A helical minibinder against UPF0102 protein G0Q06_04285

The starting design is a 93-residue minibinder that rests its first and third helices against UPF0102 protein G0Q06_04285 from Oceanipulchritudo coccoides. All structures and binding outcomes here are computed predictions, not measurements.

Target sequence: MGVPEFRQSGGLSAFFTESGWGLMENDRQATGEWGERVAERYLRKREGMRFLERRWIHEHGELDLVMRRETVMVFVEVRVRTGEANALAAYQSIGRHKWRVLRRTALAYLRQCRWRPEAVRFDVVGIRRTGAGKFQDLTHWENVGTFGPRFRF

Starting binder sequence: QELSKELKEMEQNQKQVSVFLEQLIKRIEELEKRAKKKGSKSSKSLEKRLEKIQEGIKQLKKNLKQSSFKTITQKAPNLDKRINEIDDEIEEE

A model of the two together, with the target as the first chain:
């Protein structure tokens, strides 16, 4: 089997099963939390990143994950798809308007953050799952999105 | 039966990827027109950047013909980002 090793160490799929995430009102929230936890574990174990923040909300925007890689702050948008074979669909689901919201929200985070990174970037993690909610695959796009031409931090 | 489903998925993936690449091409053509209207100060730099992106798309389209569509999936978003950066620059003046 060619599955990533972090899946064999009891990834987020086992976490959701053991935690009883079958409760009716929590199913939508649990799916979002599941995807973020899968992405966070991947980024820590395979990309050497450190976790800083989850679900940081400011006004009308939300940052799914904020991670750190050495001196780089990495804002990560997580997209979960069920059954869709085309990984690019996860990236494409982030339209120009959403990118502008993410940019504004990331700038707000930077203004409130005590740490001043040497660089910032956006990453996207797309996760495919089965209809039963089991992990299938993951695609990681590094350094996508835009902060605009006058960006300074 | 499984093989037939896999072929349909592959055809759908190739179509979706092809549509995305064509959208990027159309956006580059629009940005080239806007860069010429903006004036001479930055337009040659923008045109060169757009040319490099077009070369990248051409290489990805070559990979599509060779059924290397995973490569396109992985690399096309960076080309989209570079197009968005130029779009933002033109909007800002």
């Amino acid at each position: 089997m060619g599955v990533p090793e972090f899946r064999q160490s009891g990834g987020l799929s086992a976490f959701f099963t053991e935690s009883g995430w079958g409760l009716m009102e929590n199913d939508r929230q649990a799916t979002g939390e599941w995807g973020e936890r899968v992405a966070e574990r991947y980024l820590r174990k395979r990309e050497g990143m450190r976790f800083l923040e989850r679900r940081w909300i400011h006004e009308h925007g939300e940052l799914d994950l904020v991670m750190r890689r050495e001196t780089v702050m990495v804002f990560v948008e997580v997209r979960v798809r069920t059954g869709e074979a085309n990984a690019l669909a996860a990236y494409q689901s982030i339209g120009r308007h959403k990118w502008r919201v993410l940019r504004r929200t990331a700038l707000a985070y930077l203004r409130q953050c005590r740490w001043r990174p040497e660089a910032v970037r956006f990453d996207v993690v797309g996760i495919r799952r089965t209809g039963a909610g089991k992990f299938q695959d993951l695609t990681h796009w590094e350094n996508v999105g835009t902060f605009g031409p006058r960006f300074r931090f | 039966q499984e093989l037939s489903k896999e072929l349909k998925e592959m055809e759908q993936n190739q179509k979706q990827v092809s549509v995305f690449l064509e959208q990027l091409i159309k956006r580059i053509e629009e940005l080239e027109k806007r860069a010429k209207k903006k004036g001479s100060k930055s337009s040659k730099s923008l045109e060169k950047r757009l040319e490099k992106i077009q070369e990248g798309i051409k290489q990805l389209k070559k990979n599509l013909k060779q059924s290397s569509f995973k490569t396109i999936t992985q690399k096309a978003p960076n080309l989209d980002k570079r197009i968005n950066e130029i779009d933002d620059e033109i909007e800002e003046e």

On binder helix 1, N13 and Q16 meet the target loop around N86, while F20 lies against target L88, Y91 and Q92. On helix 3, T73 and P77 cover target L88 and W141, D80 hydrogen bonds to target Y91, and D87 and D88 form salt bridges with target R96. Mutations always refer to the binder, and each variant is built on and compared with the current lead, the best design so far.

Q16E is predicted to be neutral. Glutamate still rests on target N86 but loses glutamine's hydrogen bond to it. New hydrogen bonds from binder N13 to the backbone of target A85 and A87 may compensate. The mutation is not kept.

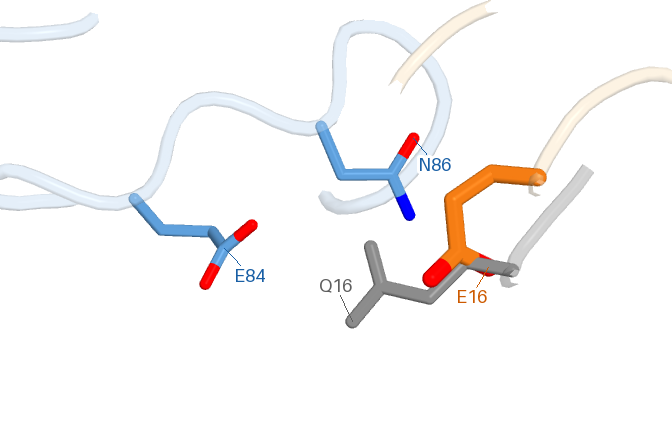
Q16E beside target E84 and N86, with the old side chain gray, the new one orange and target residues blue. Only one of the repeated predictions is pictured each time, with dashes for its possible hydrogen bonds; the description keeps to bonds found in a majority of the models.

E89L leaves predicted binding about the same. Leucine, late in helix 3, settles against target P149, which glutamate only grazes, but this nonpolar contact brings no clear benefit. The starting design remains the current lead.

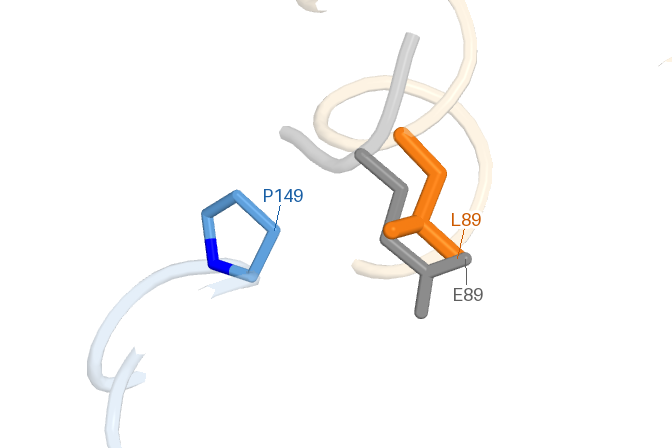
E89L beside target P149.

T73S is neither favored nor disfavored by the calculation. Serine keeps the contact with target L88 and the backbone hydrogen bond to W141 but, lacking threonine's methyl group, no longer packs against target A87 or W141. Binder F69 picks up A87, possibly offsetting the loss. The current lead is unchanged.

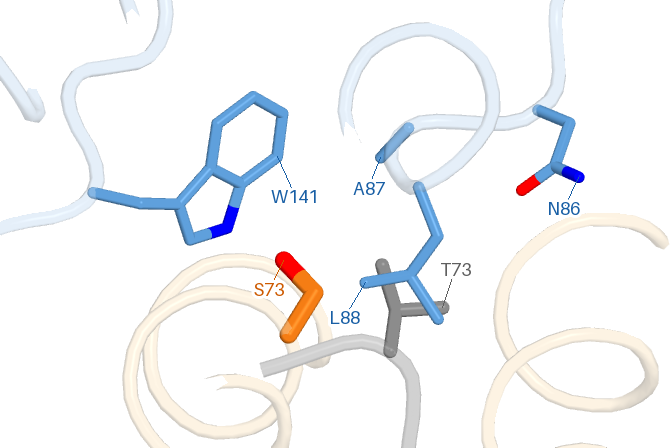
T73S with target N86, A87, L88 and W141.

E2N/P77V/K81V is predicted to bind far better. Position 2 has no stable target contact before or after. At 77, valine retains proline's contacts with target Y91 and W141, exchanges L88 for V144, and loses a backbone hydrogen bond to Y91. At 81, valine keeps only target V144, giving up lysine's contacts with N143 and G145. Nearby, binder K70 gains a hydrogen bond to the backbone of target H140, and binder T73 now bonds to target W141 through its side chain.

The valines plausibly suit this hydrophobic patch, and removing proline may regularize helix 3, although no single mutation can be given the credit. This variant becomes the current lead.

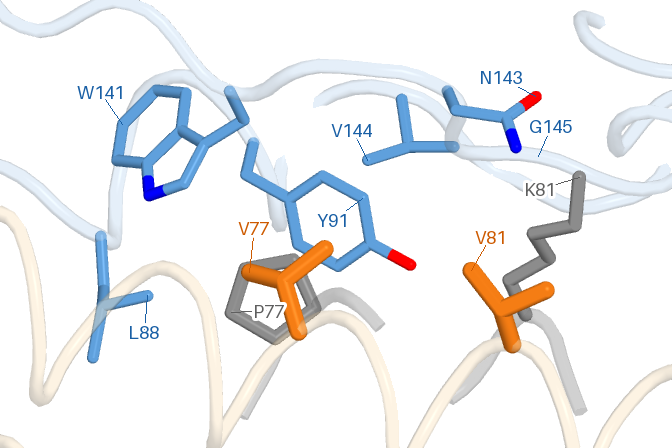
P77V/K81V with target L88, Y91, W141, N143, V144 and G145.

E89L, made on this new background, is predicted to be neutral. Glutamate has no lasting contact here and leucine only brushes target P149, suggesting a peripheral position. E89 stays.

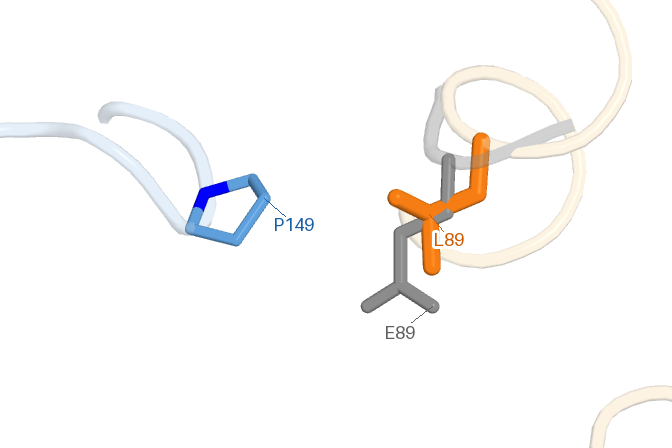
E89L near target P149.

F20L is predicted to weaken binding. Phenylalanine spans target L88, Y91 and Q92, whereas leucine reaches only L88. The hydrogen bonds from binder K70 and T73 also disappear. The broad aromatic ring seems to cover this target helix in a way that leucine cannot.

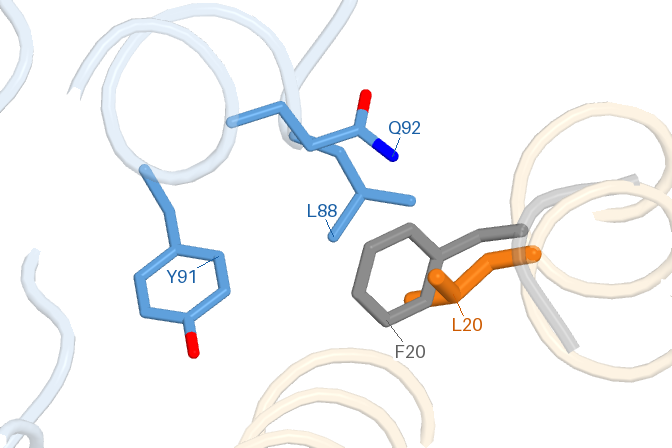
F20L against target L88, Y91 and Q92.

With D87N, predicted binding is essentially unchanged. The uncharged amide loses the salt bridge to target R96 and scarcely reaches that residue, so this charge pair appears dispensable. The mutation is not carried forward.

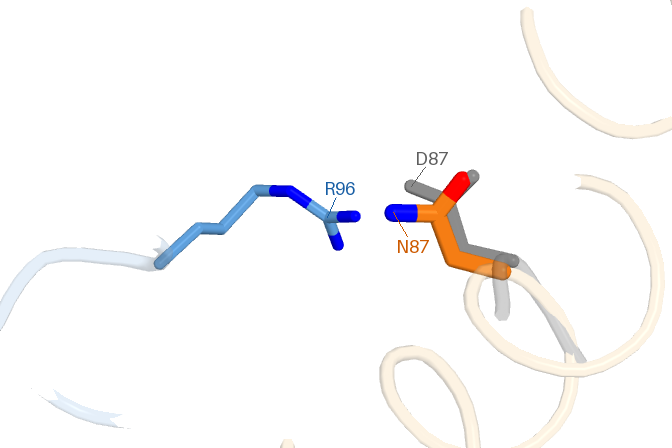
D87N beside target R96.

N13S is predicted to bind worse. Asparagine only skims target A85 in the current lead, and the shorter serine makes no stable contact. That small difference hardly explains the result. Indirect changes may matter more: binder F20, K70 and Q74 lose interactions with target Y91, H140 and W141, respectively.

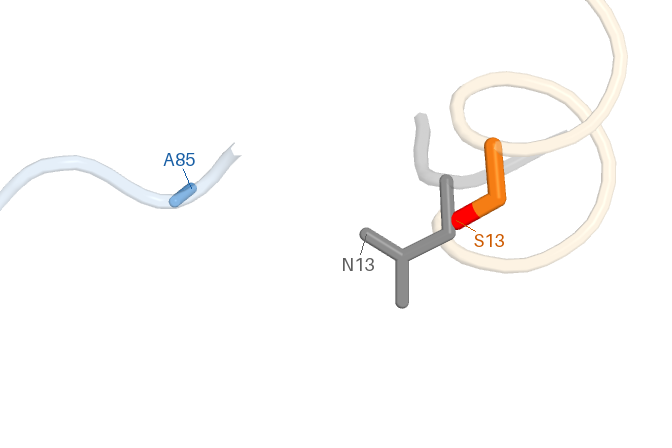
N13S near target A85.

E9R/K70Y/D80A is strongly disfavored by the calculation. Reversing the charge at 9 removes a salt bridge to target R128. Tyrosine at 70 loses the bond to the target H140 backbone and merely grazes T139. Alanine at 80 still touches target Y91 but cannot hydrogen bond to it, although binder N84 now does. Each mutation removes a polar interaction, and their costs cannot be separated.

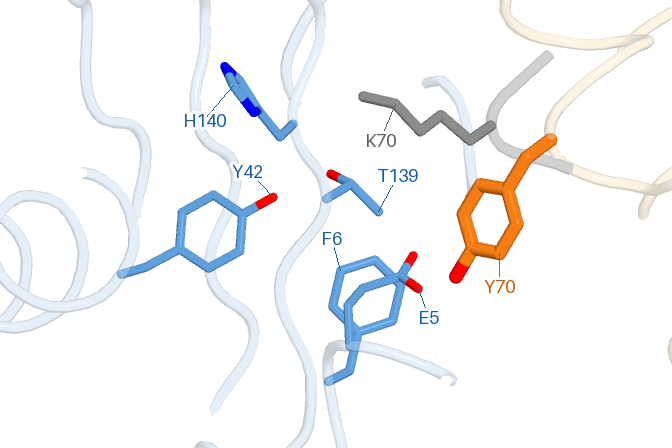
K70Y with target T139, H140 and surrounding residues.

For Q16I/T73P/E85N, predicted binding is weaker. Isoleucine at 16 reaches target L88 as well as N86, and asparagine at 85 gains contact with target T146. Proline at 73 stays against target W141 but loses the hydrogen bond to it and the contact with L88. Those losses, perhaps with strain from proline in a helix, may outweigh the added packing.

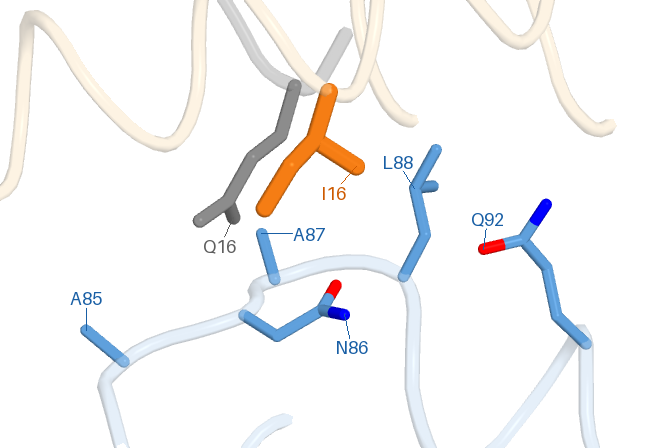
Q16I with target A85, N86, A87, L88 and Q92.

Q16L/K70F/D87E is predicted to bind far worse. Leucine at 16 preserves the contact with target N86, and glutamate at 87 the salt bridge to target R96. Phenylalanine at 70 cannot replace lysine's bond to the target H140 backbone, and binder T73 and Q74 lose their hydrogen bonds to target W141 and E142. A loosened hold on this strand is a likely cause, though K70F is not tested alone.

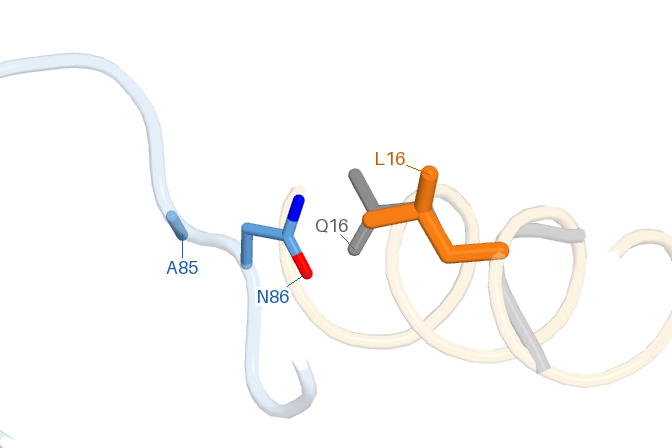
Q16L near target A85 and N86, with the old binder laid onto the new pose.

F20V/R27T/D80A is predicted to be strongly deleterious. The binder cannot be placed reliably, so its new contacts are unknown. Removing R27 should ease repulsion from target R96, but the other mutations take away the F20 ring and the D80 carboxylate, which both engage target Y91. Losing them together may be too costly.

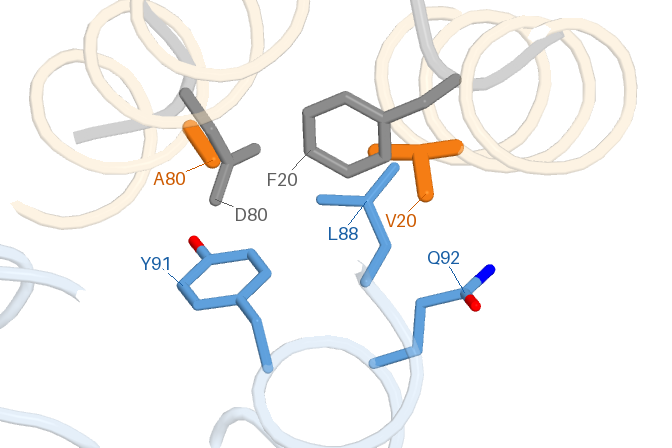
F20V/D80A with target L88, Y91 and Q92.

T73S, now made alongside E2N/P77V/K81V, is predicted to strengthen binding. Serine keeps the contact with target L88 and the hydrogen bond to W141, while shedding threonine's packing against that ring. Binder Q16 gains a hydrogen bond to the target A87 backbone, and binder Q74 gains packing against target E142. The smaller side chain may let its neighbors settle better in this background, whereas it makes no clear difference in the starting design. This variant becomes the current lead.

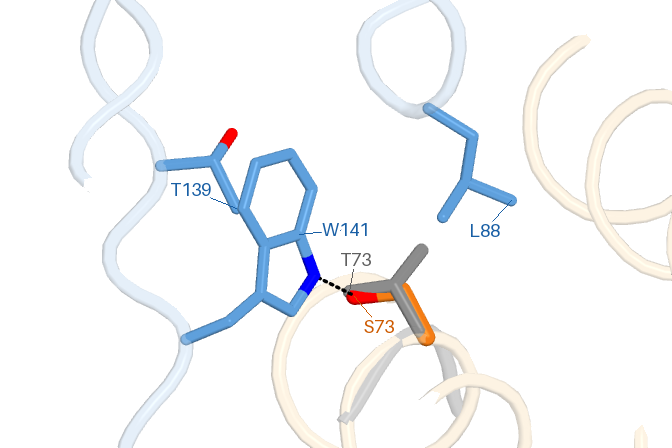
T73S with target L88, T139 and W141.

V17F is disfavored by the calculation. Valine, on helix 1, only brushes target L88, while phenylalanine presses against both A87 and L88. However, binder S73 loses target L88, binder F20 loses target Y91, and binder Q23 loses its hydrogen bond to target Q92. The added bulk appears to displace more useful contacts.

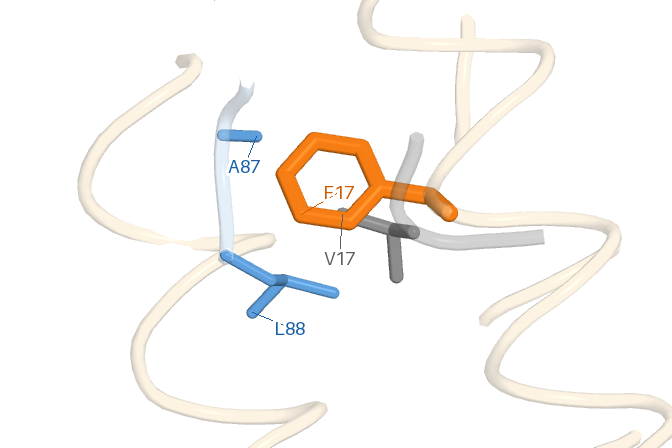
V17F beside target A87 and L88.

V17I/K70P/S73G is predicted to bind worse. Isoleucine at 17, like valine, hardly reaches target L88. Proline at 70 loses the bond to the target H140 backbone, and glycine at 73 loses both the bond to target W141 and the contact with L88. Proline and glycine also tend to destabilize helices, which may add to the cost.

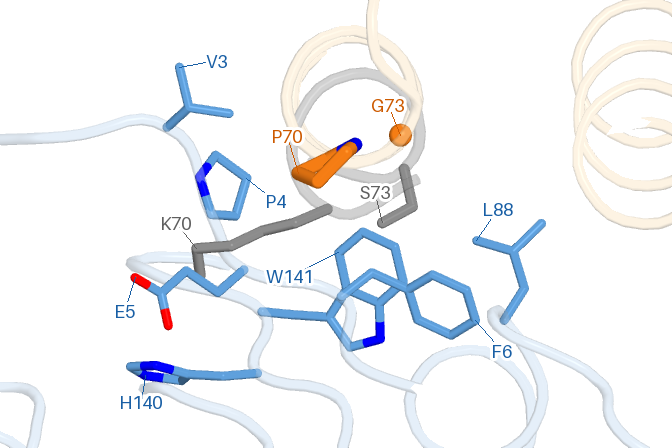
K70P/S73G with target L88, H140, W141 and the segment from V3 to F6.

With F20L/V77A/N84E, predicted binding is much weaker. No reliable arrangement of the complex emerges, so only the old contacts offer clues. F20L is already deleterious alone in an earlier lead, and alanine at 77 would cover less of target Y91, W141 and V144. Binder N84 only skirts target Y91 and R96, leaving the role of its mutation unclear.

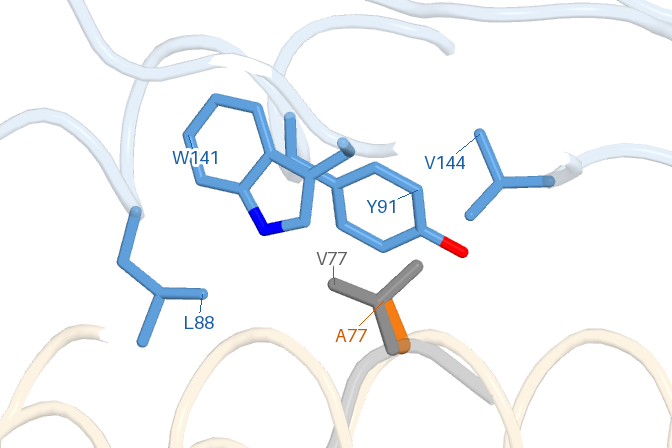
V77A with target L88, Y91, W141 and V144.

The best design overall carries E2N/T73S/P77V/K81V. It has a confidently modelled interface and is predicted to bind far better than the starting design.

Final binder sequence: QNLSKELKEMEQNQKQVSVFLEQLIKRIEELEKRAKKKGSKSSKSLEKRLEKIQEGIKQLKKNLKQSSFKTISQKAVNLDVRINEIDDEIEEE

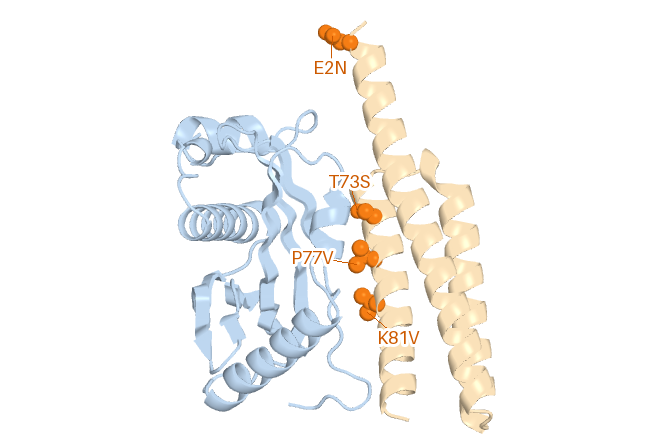
The final complex, with the target pale blue, the binder pale orange and side chains that differ from the start as orange spheres.

Against this target, the predictions favor a hydrophobic center bordered by hydrogen bonds. The center is an aromatic F20 across target L88, Y91 and Q92, with compact valines at 77 and 81, introduced together, covering target Y91, W141 and V144. At the border, binder K70, a small hydroxyl-bearing S73 and Q74 bond to the target strand from H140 to E142, while binder D80 bonds to target Y91. Along helix 1, asparagine is favored over serine at 13, and valine over phenylalanine at 17.

The charge at binder position 87 and added hydrophobicity at 89 appear to matter little. The predictions disfavor shrinking F20, as well as the combined variants that put an aromatic residue or proline at 70, proline or glycine at 73, or alanine at 77 or 80.